# Substitutions in an antibody Fv modelled against a Hymenobacter carrier domain-containing protein

The target was a carrier domain-containing protein from Hymenobacter.

Target sequence: MKTDELQEQVFALVRKQVWHLRQPVLTPATHLTHDLGLDSVERVQLGIRLEYGLRIEIRDTEIGQWDTLADVLACVGRYLPAAAWPATLPLSHRQSA

Starting Fv, numbered sequentially along each chain: VH: EVQLQESGAELMKPGASVKISCKATGYTFRGGEMEWIKQRPGHSLEWIGEIMLKFGITYYNEKVKGKVTFTADASSNTAYMQLSSLTSEDSAVYYCARGVLAPAYWGQGTTLTVSS VL: DIELTQSPATLSVTPGDSVSLSCRASQSVENTFHWYQQKSHESPRLLIKYASTLASGIPSRFSGSGSGTDFTLSINSVETEDFGVYFCQQSAYPPWTFGGGTKLDIK

Here is the predicted structure of the unmutated complex.
Amino acid sequence: MKTDELQEQVFALVRKQVWHLRQPVLTPATHLTHDLGLDSVERVQLGIRLEYGLRIEIRDTEIGQWDTLADVLACVGRYLPAAAWPATLPLSHRQSA
Amino acid sequence: EVQLQESGAELMKPGASVKISCKATGYTFRGGEMEWIKQRPGHSLEWIGEIMLKFGITYYNEKVKGKVTFTADASSNTAYMQLSSLTSEDSAVYYCARGVLAPAYWGQGTTLTVSS
Amino acid sequence: DIELTQSPATLSVTPGDSVSLSCRASQSVENTFHWYQQKSHESPRLLIKYASTLASGIPSRFSGSGSGTDFTLSINSVETEDFGVYFCQQSAYPPWTFGGGTKLDIK
């Protein structure tokens, strides 16, 4: 997946998460808390949306460290070469999230 | 292998409420979203909204505000859409669908007819 | 809401012809744009995702191109099972929207 395709897909997933917040203009500098108003629970929800959407499994400690969309992009980009699970989540895959 | 099975056709009177179900088979109801889409005869597809299956969090198209309620039951792998205060404008085929930004798995559709 | 305008509304062809269907978005949807086929009395079937990627199980005679606002679905050598209605869809900006459809008819 090209870098610009990754950003387009991540941002489309983020817009879906924050839809009720007047479709903000997103950039890599956009802050999850200060600009998008995400609290810690909503950040985990975004992480799960991205895991399912990109077929990756992100460590919970990394999700907790995100400040900006650049952080999100860098994080998910590290997992994409290894994305291998199906579009539907098997029962035994990430159950705690 | 993955299939979405919707409940059967409904014939309803104006003012009633109806609950359409969508049961997933071939996988468990974990993570991701279920999308709901409306198609009136002779019209294109209209996105109604979605439910995040893990959390039960819902997002609705403003056009259906107050008309539609989504729920999900993970123990039965079933998502639900309830439509209230039915009018003839609600007569349509209703689909459940799963996929990321491009739904790839669709139910067979539930035909709802609202007539006096 | 982002409006998707499909053209032509109907396209009549003979099996073996090659065709192109057009969809224009009212603002850029980047590559978050998809194509579906719907046959009579069936659910929509995903053909092309992210402008140009074939969905699983879709024959290679289908292809997609474009980005931003102008998108094209091409069918090389139309087969009899290809007749039906084709819809475009964007998911860049909620609410997700669909085009009005192009009906592909036998000539």

All structures and outcomes described here were predicted computationally, and none was measured by experiment.

(1) The first candidate, heavy-chain T28N with light-chain T32I/A55E, was superior to the starting design by the score and became the incumbent. Whereas threonine had only grazed target E8 and A12, light-chain I32 in CDR-L1 packed against E8, Q9 and A12. Heavy-chain N28 loosened its contact with target L91, and light-chain E55 made no lasting contact. Better nonpolar coverage of the helix was a plausible cause, although I32 was not tested alone.

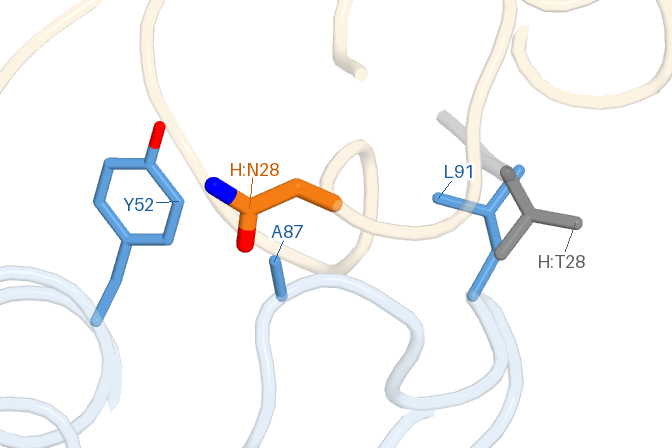
Heavy-chain T28N near target Y52, A87 and L91, with the old binder laid onto the new pose, the old side chain gray, the new one orange and target residues blue. These views use one predicted model apiece and draw its polar contacts as dashes; the discussion ignores those that don't recur across predictions.

(2) Heavy-chain E35V/F55Y/Y59N scored about level with the incumbent and was not retained. V35 gave up a salt bridge to target K16, but heavy-chain E33 formed one, perhaps compensating. In CDR-H2, Y55 kept target I48 while losing Q45, and N59 stayed against target W19 while its hydrogen bond moved from the backbone of Q17 to that of K16.

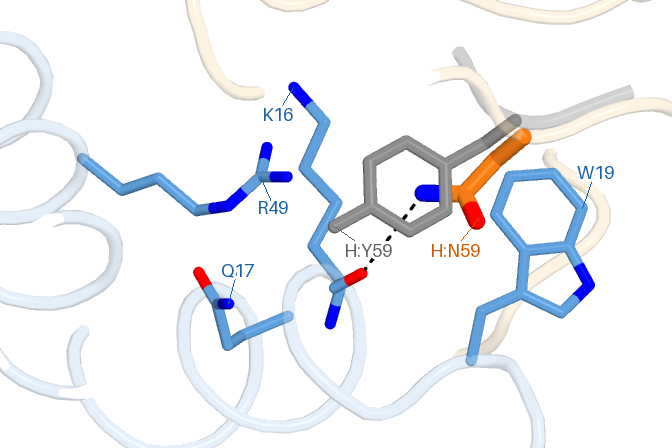
Heavy-chain Y59N with target K16, Q17, W19 and R49.

(3) Heavy-chain E33D/G99S left the score essentially unchanged, and the incumbent stood. The shorter D33 in CDR-H1 kept the salt bridge to target R49 and added one to K16, suggesting that either acid suited this basic patch. S99 in CDR-H3, like the glycine, scarcely reached the target.

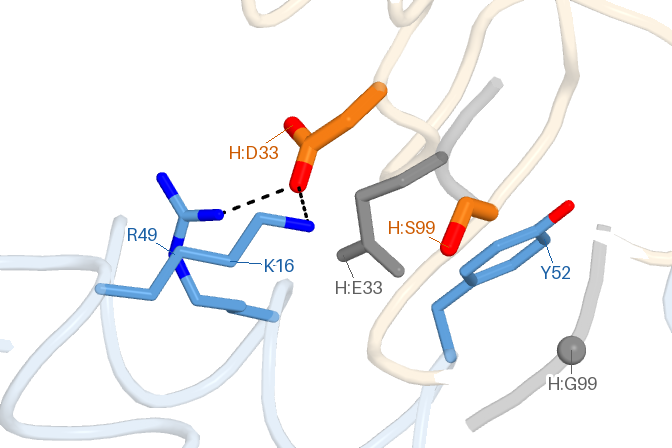
Heavy-chain E33D/G99S with target K16, R49 and Y52.

(4) Heavy-chain E50Q with light-chain P94D was far inferior by the score. Heavy-chain E50 had formed salt bridges to both target K16 and R49; neutral glutamine offered only packing and a hydrogen bond. Light-chain D94 paired with K16 but surrendered the proline's packing against target R15, K16 and W19, and the heavy-chain E35 bridge also disappeared. Relocating a charge apparently could not replace the original arrangement.

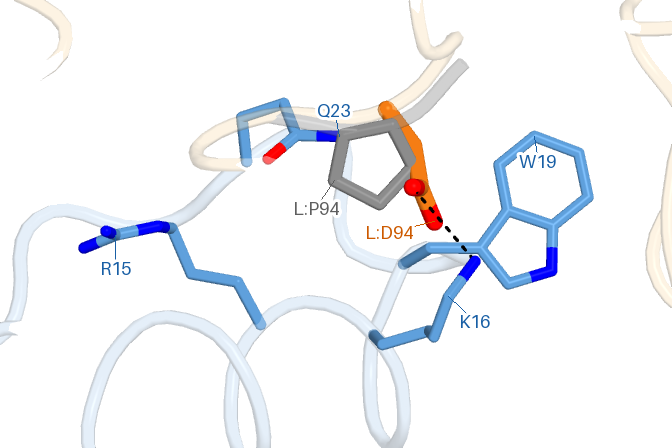
Light-chain P94D with target R15, K16, W19 and Q23.

(5) Heavy-chain R30T/F55L with light-chain P95Y was comparable to the incumbent and was set aside. Heavy-chain T30 removed both a salt bridge to target E51 and a like-charge approach to target R94, effects that may have cancelled. Heavy-chain L55 preserved the packing against target Q45 and I48, while light-chain Y95 settled against target W19.

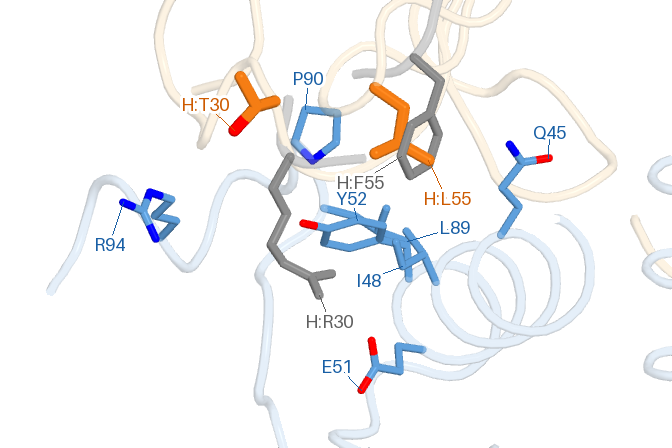
Heavy-chain R30T/F55L near target Q45, I48, E51, Y52 and R94.

(6) Combining heavy-chain F29Y with light-chain S91P gave an inferior score. Heavy-chain position 29 had no persistent contact before or after, and light-chain position 91 still only brushed target A12. Heavy-chain Y59 lost its hydrogen bond to the target Q17 backbone, but that had been tolerated in candidate 2, so the contacts left the decline unexplained.

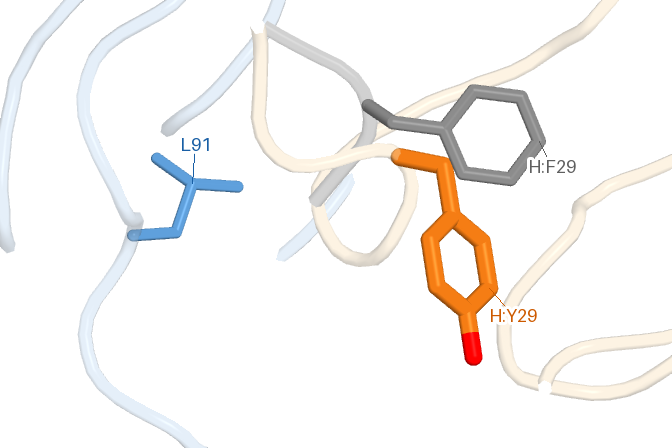
Heavy-chain F29Y with target L91.

(7) Heavy-chain F55S with light-chain I32N/Y93E proved markedly inferior by the score. Heavy-chain S55 and light-chain N32 exchanged packing for hydrogen bonds, to target Q45 and the E8 backbone respectively. Light-chain E93 lost the tyrosine's packing against target R15 and Q23 without forming a salt bridge. The polar contacts probably failed to repay the loss of buried surface.

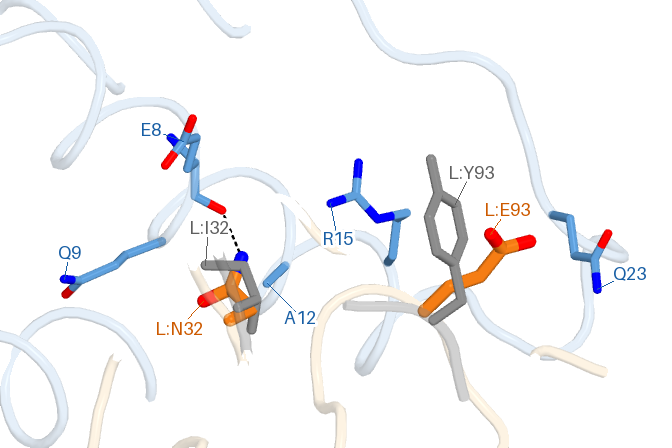
Light-chain I32N/Y93E with target E8, Q9, A12, R15 and Q23.

(8) By the score, heavy-chain N28I with light-chain I32S was inferior to the incumbent. Heavy-chain position 28 lost only marginal contacts, whereas the small light-chain serine could not reproduce the isoleucine's fit against target E8, Q9 and A12. This pointed again to the value of packing from CDR-L1.

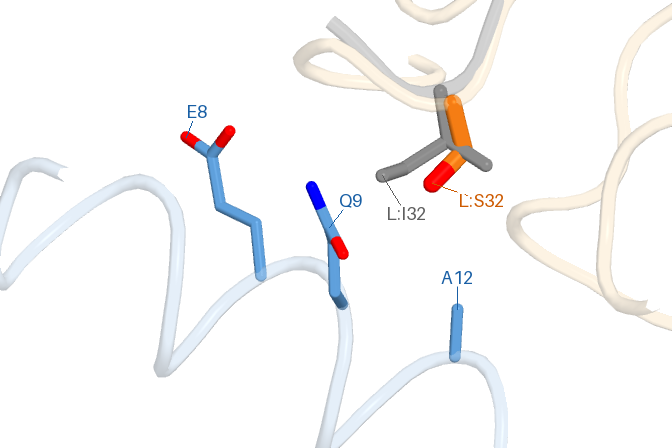
Light-chain I32S with target E8, Q9 and A12.

(9) The candidate carrying heavy-chain E50D/F55L and light-chain I32F was far inferior by the score. Heavy-chain D50 still paired with target K16 but no longer with R49, consistent with its shorter reach, and heavy-chain L55 held only target I48. Light-chain F32 kept the isoleucine's partners, yet the pose shifted and light-chain E30 and Y50 lost their packing, possibly because the ring needed more room.

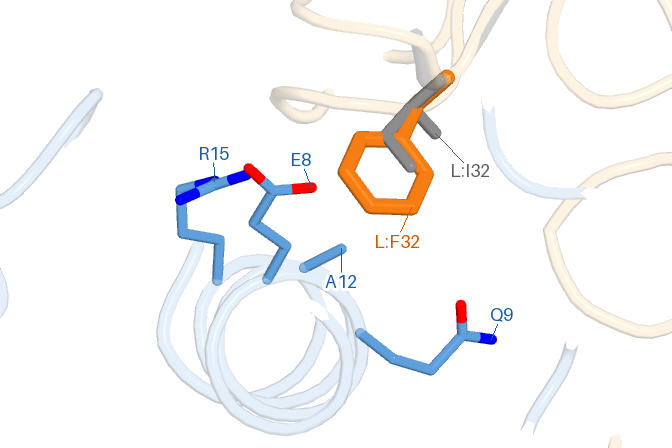
Light-chain I32F with target E8, Q9, A12 and R15, the old binder laid onto the new pose.

(10) Heavy-chain E35G/Y59D/G99L made little difference to the score and was not carried forward. G35 lost the salt bridge to target K16, D59 packed against and hydrogen-bonded to target W19, and L99 made only glancing contacts. As in candidate 2, the bridge from position 35 and the ring at position 59 appeared dispensable.

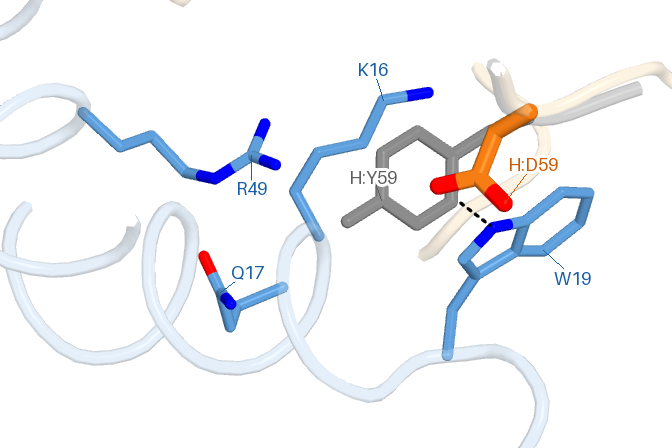
Heavy-chain Y59D with target K16, Q17, W19 and R49.

(11) Heavy-chain E35D/L101I with light-chain Y93A produced a greatly inferior score. Heavy-chain D35 still bridged to target K16, and I101 in CDR-H3 still lay against target A12 and L13. Light-chain A93 lost target R15, and light-chain K49 approached the like-charged target R55. Isoleucine's different branching may have fitted less well, but these modest changes did not explain so large a decline.

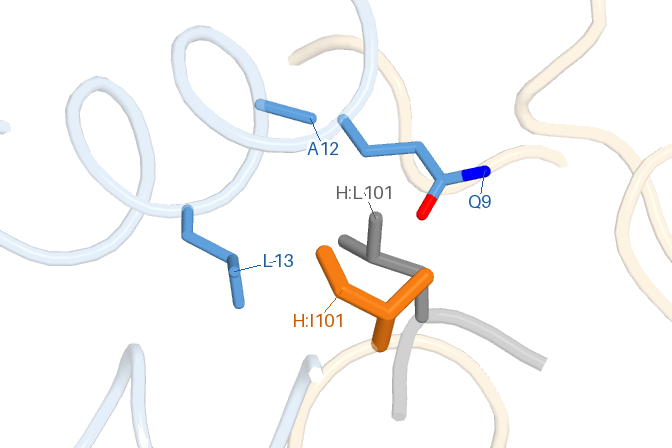
Heavy-chain L101I with target Q9, A12 and L13.

(12) Heavy-chain R30L with light-chain Y93S roughly matched the incumbent, which stayed in place. Heavy-chain L30 shed the arginine's attractive and repulsive contacts alike, and heavy-chain K54 came to rest on target I48. Light-chain S93 merely skimmed target R15 and Q23, suggesting that the tyrosine's packing was not essential.

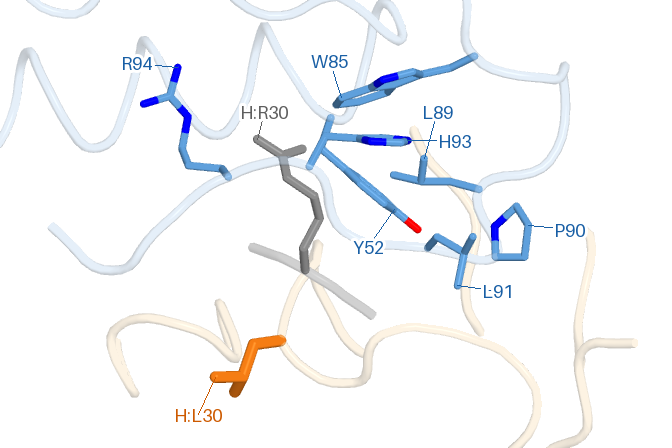
Heavy-chain R30L near target Y52, L89, L91 and R94.

(13) Heavy-chain K54N with light-chain I32Y was inferior by a wide margin in the score. Neither residue at heavy-chain position 54 engaged the target steadily. Light-chain Y32, however, left target E8, Q9 and A12 for R15, and the pose shifted. As with phenylalanine, an aromatic ring seemed too bulky for this site.

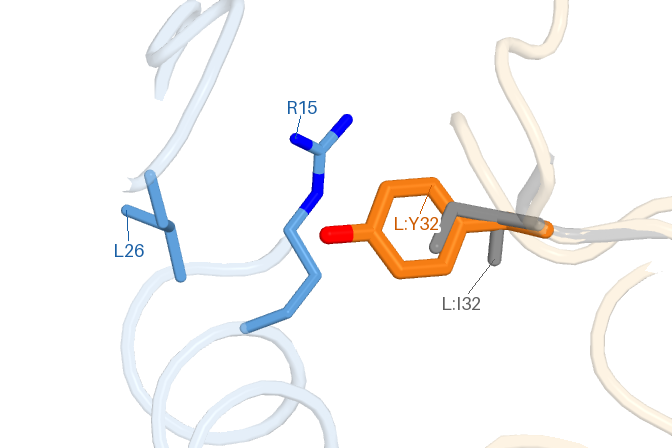
Light-chain I32Y with target R15 and L26, the old binder laid onto the new pose.

(14) With heavy-chain G32F and light-chain Q27N/W96T, the score hardly moved and the incumbent was kept. In a shifted pose, heavy-chain F32 and F29 packed against target Y52, while light-chain N27 and T96 lost touch with target Q23 and K16 respectively. The aromatic packing and a new bridge from heavy-chain E33 to K16 may have offset those losses.

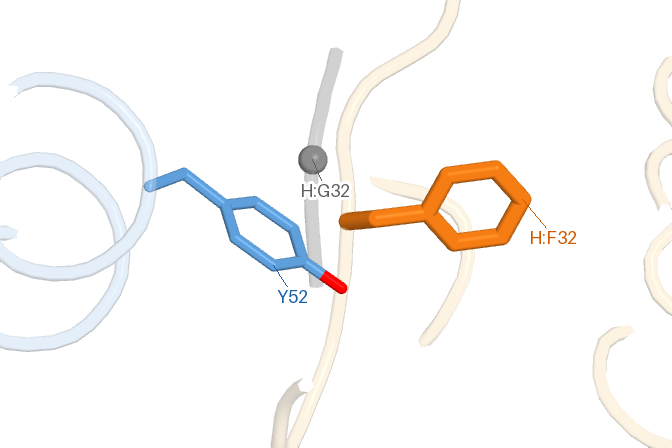
Heavy-chain G32F with target Y52.

(15) Heavy-chain G32K/Y59E with light-chain Y93G was much inferior by the score. Heavy-chain K32 found no partner, and heavy-chain E59 kept target W19 but lost the hydrogen bond to the Q17 backbone. Light-chain G93 retained only faint contacts, and the pose shifted. Because serine had been tolerated there, glycine's flexibility or the new charges were likelier causes than the missing ring.

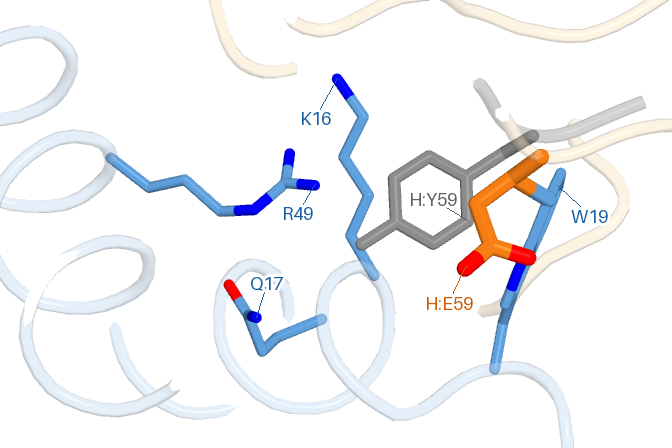
Heavy-chain Y59E with target K16, Q17, W19 and R49.

(16) Pairing heavy-chain L101R with light-chain I32L gave a far inferior score. Heavy-chain R101 traded nonpolar packing against target A12 and L13 for hydrogen bonds to Q9 and the G53 backbone. Light-chain L32, although the same size as isoleucine, only grazed target E8, Q9 and A12. Both substitutions thus loosened packing around A12, a likely source of the penalty.

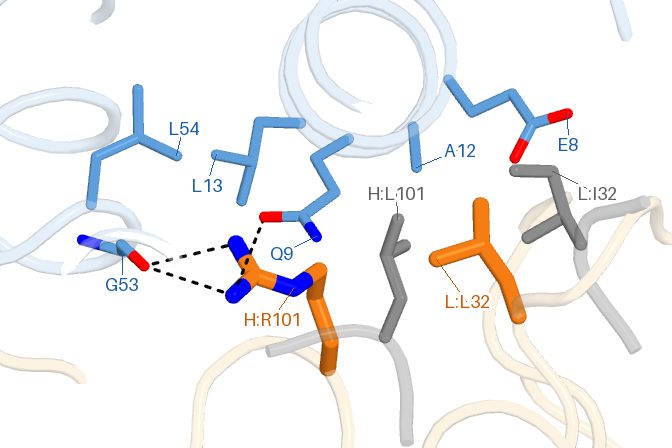
Heavy-chain L101R and light-chain I32L near target E8, Q9, A12, L13 and G53.

(17) Heavy-chain F55L/G99Y with light-chain Y93N was inferior by the score. Heavy-chain L55 kept target Q45 and I48, while heavy-chain Y99 gained hydrogen bonds to target R55 and the Y52 backbone. Light-chain N93 kept target Q23 but lost R15. The contacts offered no clear explanation, since similar losses had been tolerated before.

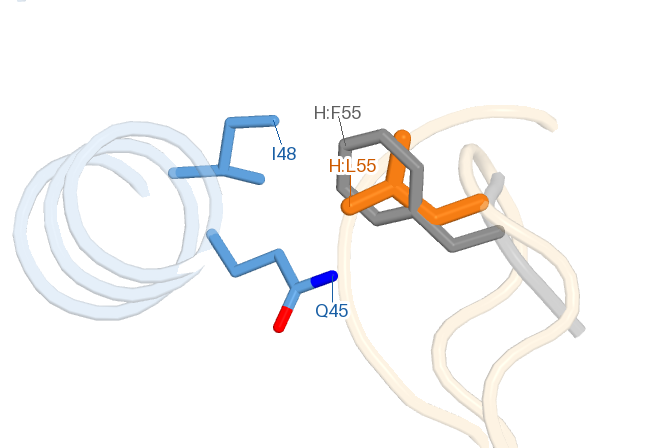
Heavy-chain F55L with target Q45 and I48.

(18) Heavy-chain R30L/K54R was superior by the score and replaced the incumbent. L30 lost the salt bridge to target E51 but also the unfavorable proximity to target R94. In CDR-H2, R54 laid its long side chain against target I48, where lysine had made no steady contact. Comparison with candidate 12 hinted that R54 contributed, although that candidate also differed at light-chain position 93 and its lysine had reached I48 too.

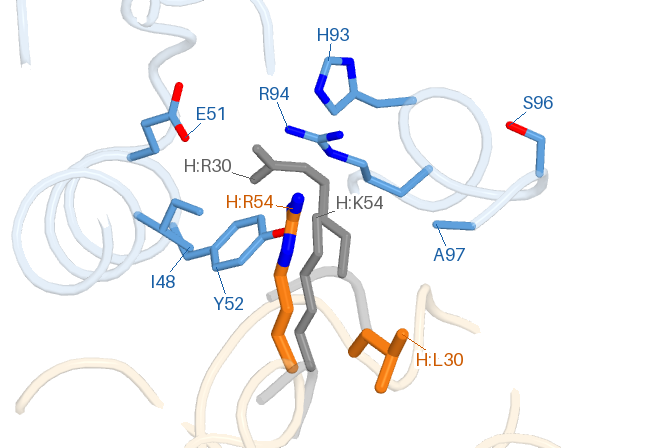
Heavy-chain R30L/K54R near target I48, E51, Y52 and R94.

Candidate 18 was the best overall, carrying heavy-chain T28N/R30L/K54R and light-chain T32I/A55E. It was far superior to the starting design by the score, and its interface was predicted with confidence.

Final sequence: VH: EVQLQESGAELMKPGASVKISCKATGYNFLGGEMEWIKQRPGHSLEWIGEIMLRFGITYYNEKVKGKVTFTADASSNTAYMQLSSLTSEDSAVYYCARGVLAPAYWGQGTTLTVSS VL: DIELTQSPATLSVTPGDSVSLSCRASQSVENIFHWYQQKSHESPRLLIKYASTLESGIPSRFSGSGSGTDFTLSINSVETEDFGVYFCQQSAYPPWTFGGGTKLDIK

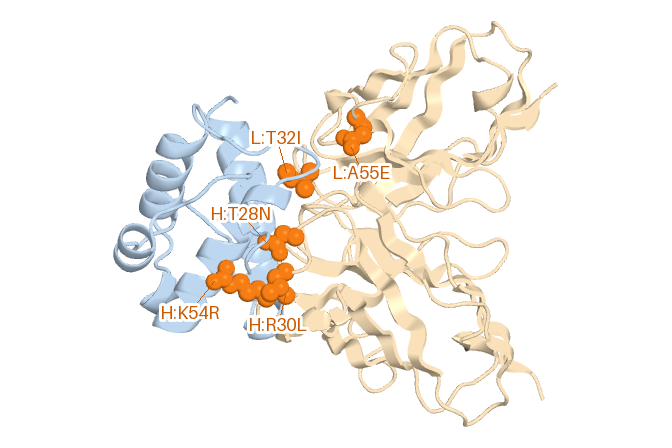
The final complex, with the target pale blue, the binder pale orange and side chains that differ from the start as orange spheres.

Because substitutions always came in combination, the preferences of individual positions remained inferences. The predictions favored acidic side chains facing target K16 and R49: glutamate at heavy-chain position 50, long enough to reach both, supported by either acid at position 33. Around target A12 they favored closely fitting aliphatic residues, light-chain I32 and heavy-chain L101. Target Q45 and I48 were best served by an aromatic residue or leucine at heavy-chain position 55, with R54 alongside, while light-chain P94 covered target R15, K16 and W19. Heavy-chain positions 30, 35 and 59 and light-chain position 93 tolerated some replacements.

The predictions disfavored neutralizing or shortening heavy-chain E50, placing polar or aromatic residues at light-chain position 32, and trading nonpolar packing around target A12 for hydrogen bonds. At that patch, even exchanges between leucine and isoleucine appeared only in far inferior candidates, suggesting that predicted binding depended on side-chain shape as well as hydrophobicity.